# Side-chain swaps in a minibinder against an aminoglycoside adenylyltransferase domain protein

The target is an aminoglycoside adenylyltransferase domain-containing protein from Bacillaceae.

Target sequence: MLGPDITERPMNISSQHLTSYVLENMNSYWAGRINTLENSIENIKKLPTNEIEEEIEWTVLGLLRQFYTLKELSITSKAGAGEYGLLNLPEEWHDIINEALNIRKKTMDRVFNSDEHRVHEALNFSKYLIQYCNRIQHND

Starting 66-residue minibinder: MITKEELKEIFKKEVEEILEDDGDDFDDYKPIIDEIFDIQFDEISEKIKNNKYALLILLNAFLNLI

Binder helix 3 lies against target L18 and Y21 and hydrogen-bonds to target N25 and Q66. Aspartates in and just after binder helix 1 meet a polar, positively charged patch around target S77, K78 and R104.

All structures and outcomes here are computed predictions, with no experimental test behind them. Each mutant is made from, and compared with, the best design so far, called the parent sequence. Residues belong to the binder unless labelled as the target's.

## 1. I48L and A61F

Loop residue I48 has no stable target contact, and A61 in helix 3 only grazes target Y21. Predicted binding is about the same, so the parent sequence stays. L48 remains unengaged, and the much larger F61 still only brushes target Y21, so the added ring appears to find little to pack against.

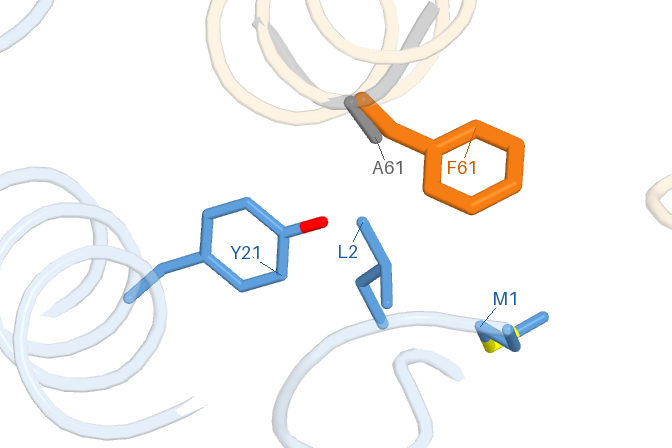
A61F with target M1, L2 and Y21; close-ups show the old side chain in gray, the new one in orange and target residues in blue. Each close-up shows one of several predicted models, with close polar atoms joined by dashes; the discussion ignores those that don't recur across predictions.

## 2. I18L and L63F

I18 in helix 1 rests against target I75 and S77, while L63 in helix 3 hydrogen-bonds through its backbone to target R65. The modelled interface neither improves nor deteriorates appreciably, and neither swap is kept. L18 touches target I75 and T76, F63 trades the hydrogen bond for packing against target R65, and I66 loses its backbone bond to target K78.

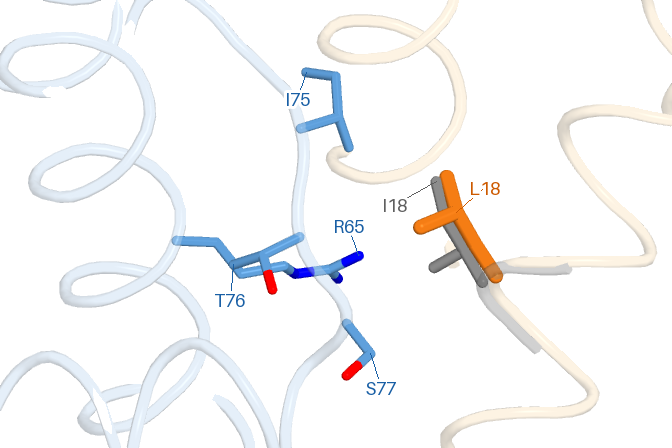
I18L with target R65, I75, T76 and S77.

## 3. E46M and K49P

Neither E46 in helix 2 nor K49 in the following loop makes lasting contact with the target. The mutant is a far better predicted binder and becomes the parent sequence. Contacts do not explain this: neither new residue engages the target, and the L63 backbone bond to target R65 disappears. Proline may stiffen the loop, or methionine may improve internal packing, but their effects cannot be separated.

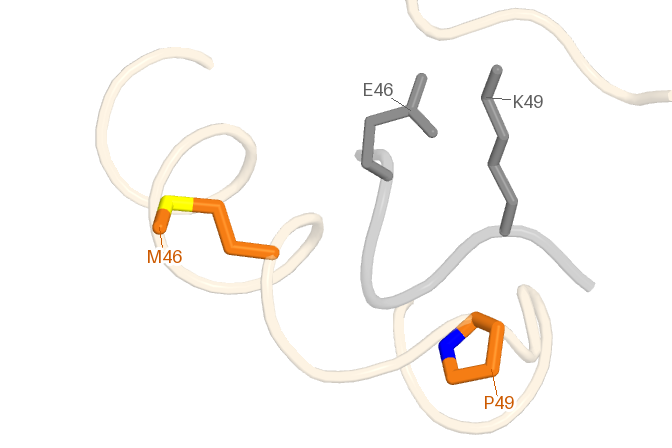
E46M and K49P, with the old binder laid onto the new pose and no target residue near enough to draw.

## 4. Y53F and L56E

In helix 3, Y53 lies against target S14, S15 and L18, and L56 against target L18, S74 and I75. The modelled interface deteriorates sharply, and both swaps are dropped. These contacts all persist, and F53 adds target L73. Placing a charged glutamate against nonpolar side chains is a likely cost, although loss of the tyrosine hydroxyl could also contribute.

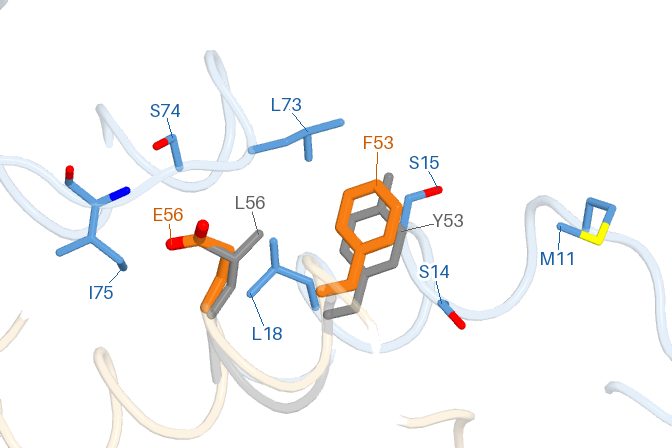
Y53F and L56E with target S14, S15, L18, L73, S74 and I75.

## 5. D22Q and K47S

D22 in helix 1 nestles against target S77, K78 and R104, hydrogen-bonds to the backbone of target K78 and A79, and forms a salt bridge with target R104. K47 in helix 2 skims target H17. This mutant is a far poorer predicted binder and is set aside.

Q22 hydrogen-bonds to target R65 and, through its own backbone, to target R104, but the salt bridge and the bonds to the target backbone vanish. I18 and D21 lose target S77, and S47 has no stable contact. A neutral amide probably cannot replace a carboxylate in this positive pocket.

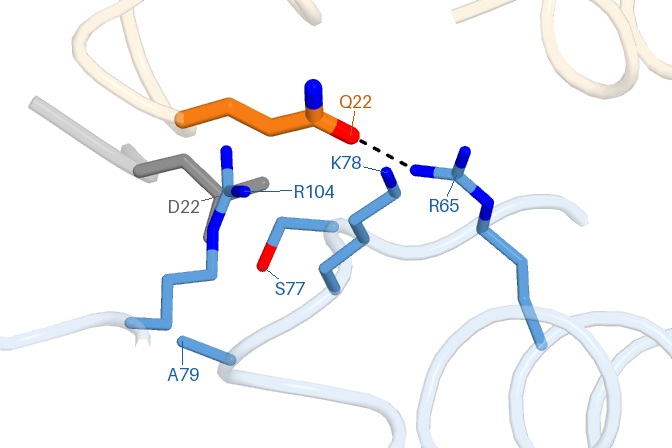
D22Q with target R65, S77, K78, A79 and R104.

## 6. D22Q and N50L

The salt-bridging D22 again becomes glutamine, now alongside a swap at loop residue N50, which lightly touches target P10. Predicted binding is much poorer, leaving the parent sequence in place. Q22 again lacks the salt bridge and the bonds to the target backbone, and L50 finds no steady partner. A similar loss with a different companion swap points toward D22Q as the cause.

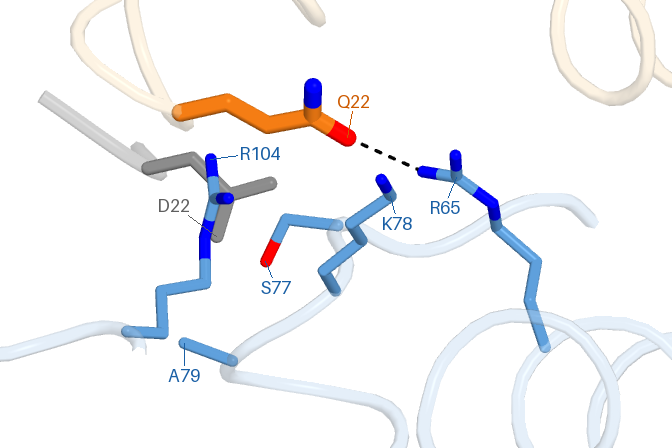
D22Q beside target R65, S77, K78, A79 and R104.

## 7. A61P and I66P

A61 grazes target Y21, and the terminal I66 brushes target W58 and K78. The modelled interface deteriorates greatly, so neither proline is retained. The binder shifts, bringing P66 against target W58, A54 against target I13 and N64 against target Y29. Proline lacks the backbone NH that a helix needs, so P61 may distort helix 3, though its effect is not isolated.

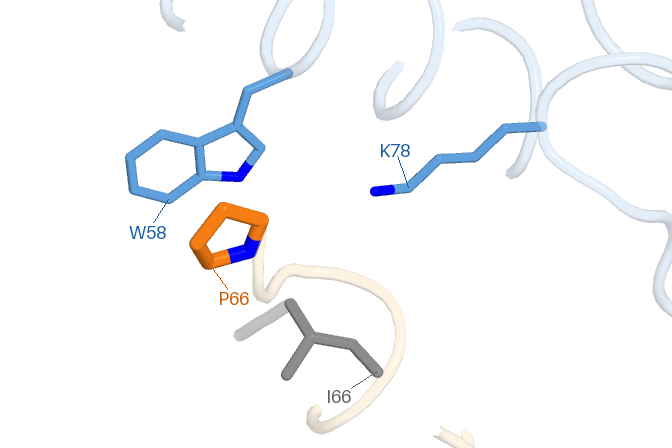
I66P with target W58 and K78.

## 8. N60S and N64Q

In helix 3, N60 sits against target Y21 and hydrogen-bonds to target Q66, while N64 hydrogen-bonds to target N25. The result is a comparable predicted binder, and the parent sequence stands. S60 makes only glancing contacts, and I57 loses target H17. The longer Q64 keeps its bond to target N25, adds one to target W30 and meets target Y29. A gain at position 64 may offset a loss at 60.

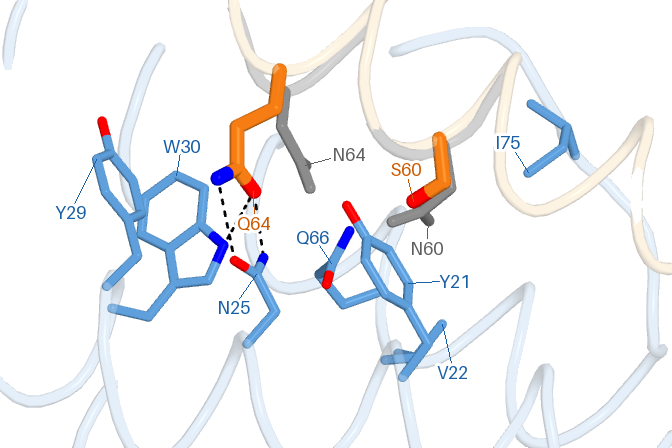
N64Q and N60S with target Y21, N25, Y29, W30 and Q66.

## 9. D22Q and N60L

These swaps replace the aspartate paired with target R104 and the asparagine bonded to target Q66. The mutant is a much poorer predicted binder and is discarded. Q22 again forfeits the salt bridge, while L60 lies against target Y21 and I75 without a hydrogen bond. D22Q could account for the decline, so the effect of leucine remains uncertain.

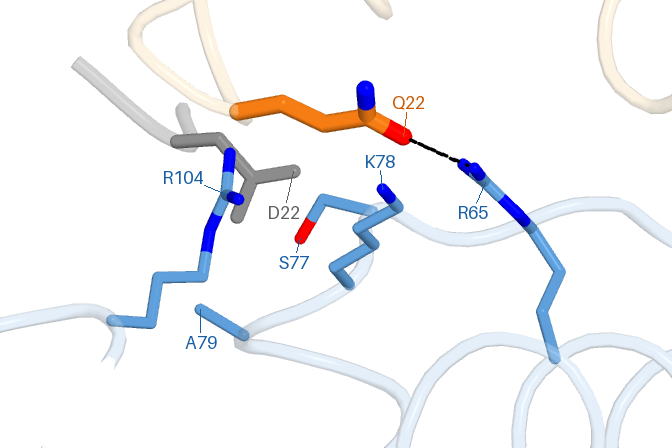
D22Q among target R65, S77, K78, A79 and R104.

## 10. I57W and A61L

I57 in helix 3 fits against target H17, L18 and Y21, and A61 only skims that same tyrosine. The modelled interface deteriorates, and the swaps are not carried forward. W57 keeps target H17 and Y21 but loses target L18, while L61 gains nothing. The broad indole may fit this surface less well than isoleucine, a loss that a new contact between I48 and target S14 does not appear to repay.

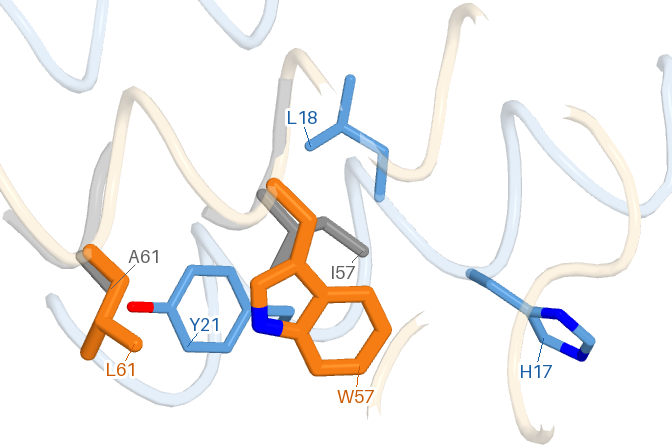
I57W and A61L with target H17, L18 and Y21.

## 11. N50W and N60I

N50 has marginal contact with target P10, whereas N60 engages target Y21 and Q66. A far poorer predicted binder results, and the parent sequence is retained. W50 has no stable target contact, and I60 touches target Y21 and T69 but loses the bond to target Q66. S60 also lost that bond in mutant 8 without a net penalty, so a branched nonpolar side chain in this partly polar spot, or tryptophan in the loop, may add a cost.

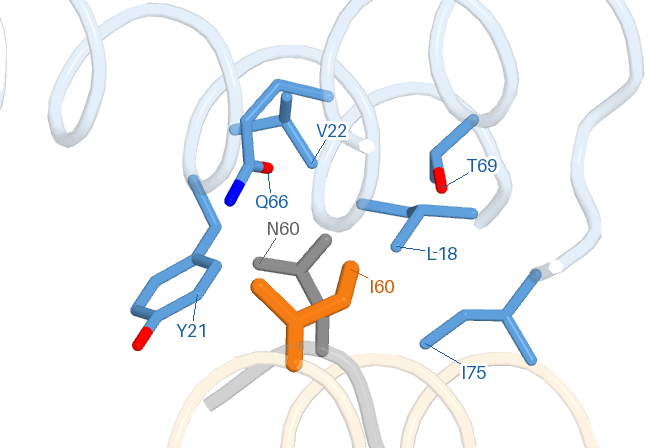
N60I with target L18, Y21, V22, Q66, T69 and I75.

## 12. I36F and N50D

I36 in helix 2 does not engage the target, and N50 just reaches target P10. The modelled interface improves, and both swaps enter the parent sequence. D50 now rests against target S14, while F36 still has no steady target contact. A short acidic side chain may suit this spot near the start of a target helix, but better packing within the binder by F36 is also possible.

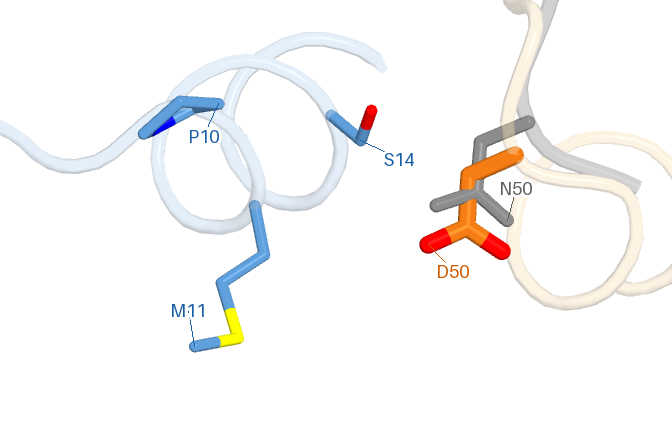
N50D with target P10, M11 and S14.

## 13. D22H and N64V

D22 links target R104 with the backbone of target K78 and A79, and N64 bonds to target N25. Predicted binding becomes far poorer, and neither swap is adopted. H22 hydrogen-bonds to target K78 and R104 but lacks the salt bridge and the bond to target A79. V64 touches target Y29 and gives up target N25. I18 and D21 also lose contacts, so weaker polar anchoring in both helices is a plausible cause.

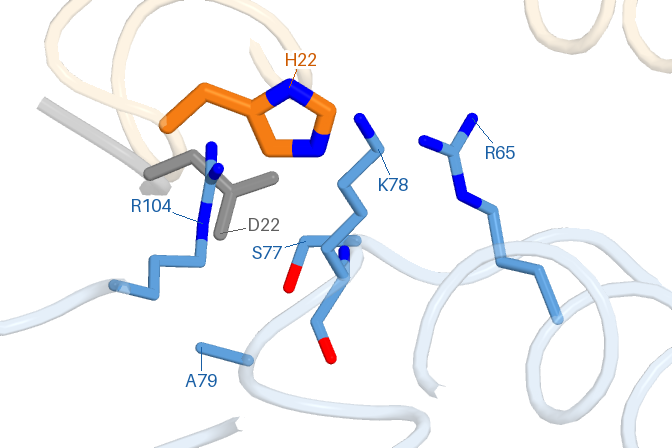
D22H with target R65, S77, K78, A79 and R104.

## 14. D22F and L59M

D22 occupies the pocket beside target K78 and R104, and L59 in helix 3 leans on target I75. The modelled interface deteriorates severely, so the parent sequence is unchanged. M59 preserves its contact, but F22 touches only target G80, the binder shifts and D21 leaves target S77. The likelier culprit is phenylalanine, whose ring supplies neither the charge nor the hydrogen bonds of aspartate.

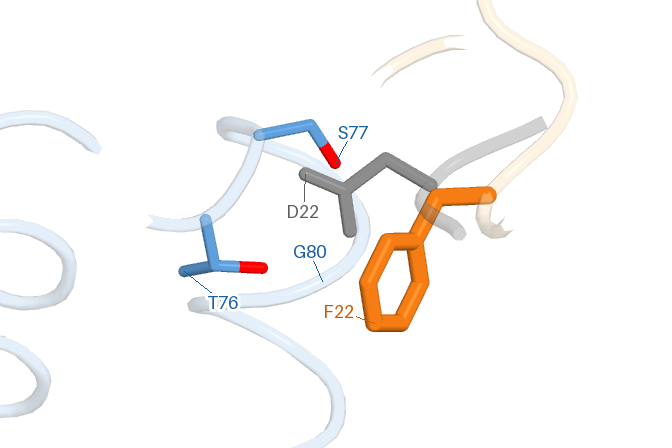
D22F with target T76, S77 and G80, the old binder laid onto the new pose.

## 15. I18V and N60Q

I18 contacts target I75 and S77, while N60 meets target Y21 and bonds to target Q66. This mutant is a poorer predicted binder and is not kept. V18 exchanges target I75 for target T76. Q60 retains its partners and adds target V22 and a hydrogen bond to target T69. The binder moves, however, separating I48 from target H17 and L63 from target R65. The local gains may come at the expense of overall fit.

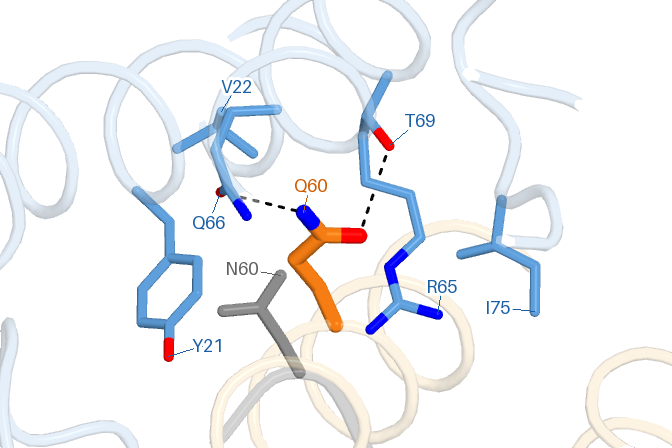
N60Q with target Y21, V22, R65, Q66, T69 and I75.

## 16. I48Y and N64Q

In the current parent sequence, I48 rests on target H17 and N64 hydrogen-bonds to target N25. The mutant is a better predicted binder, and both swaps are kept. Y48 stays against target H17, while Q64 bonds to target N25 and W30 and lies against target Y29 and W30. L56 loses target I75, and I57 loses target H17. Glutamine's extra reach probably helps, but it brought no net gain alongside N60S, and the tyrosine may share the credit.

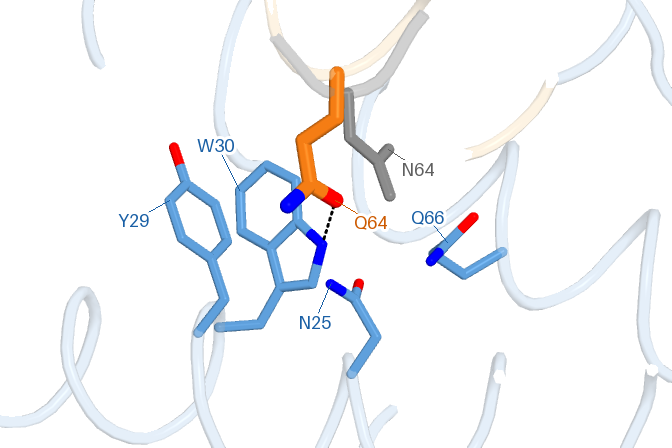
N64Q with target N25, Y29, W30 and Q66.

## The final design and what the target favors

Mutant 16 is the best design overall and a far better predicted binder than the start, with a confidently modelled interface. It carries I36F, E46M, I48Y, K49P, N50D and N64Q.

Final sequence: MITKEELKEIFKKEVEEILEDDGDDFDDYKPIIDEFFDIQFDEISMKYPDNKYALLILLNAFLQLI

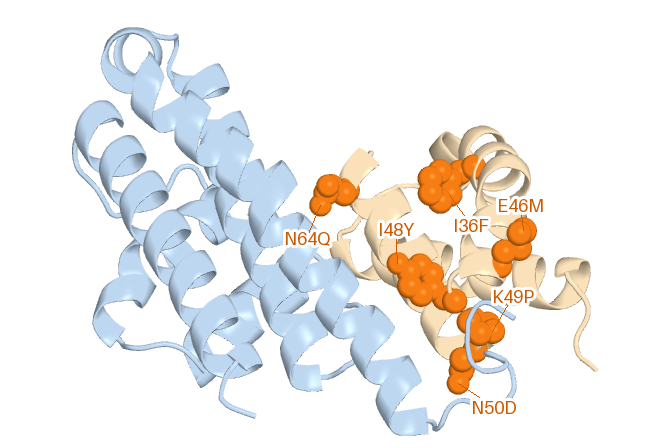
The final complex, with the target in pale blue, the binder in pale orange and side chains that differ from the start as orange spheres.

The predictions most consistently favor aspartate at binder position 22, where it pairs with target R104 and bonds to the backbone of target K78 and A79. Around it, D21 bonds to target S77, D24 pairs with target R104, and the aliphatic I18 covers target I75 to S77.

Along helix 3, they favor an aromatic residue at 53 and aliphatic residues at 56, 57 and 59, covering target L18, Y21 and I75. Amides complete this face: asparagine at 60 for target Q66, and glutamine at 64 for target N25, Y29 and W30. In the preceding loop, Y48 and D50 meet target H17 and S14. Residues away from the interface matter too, since the largest predicted gain comes from M46 and P49 together.

Because the swaps come in pairs, individual penalties are inferred. With that caution, the predictions favor avoiding neutral or bulky replacements at 22, charge at 56, tryptophan at 57, larger or nonpolar side chains at 60, and proline within helix 3.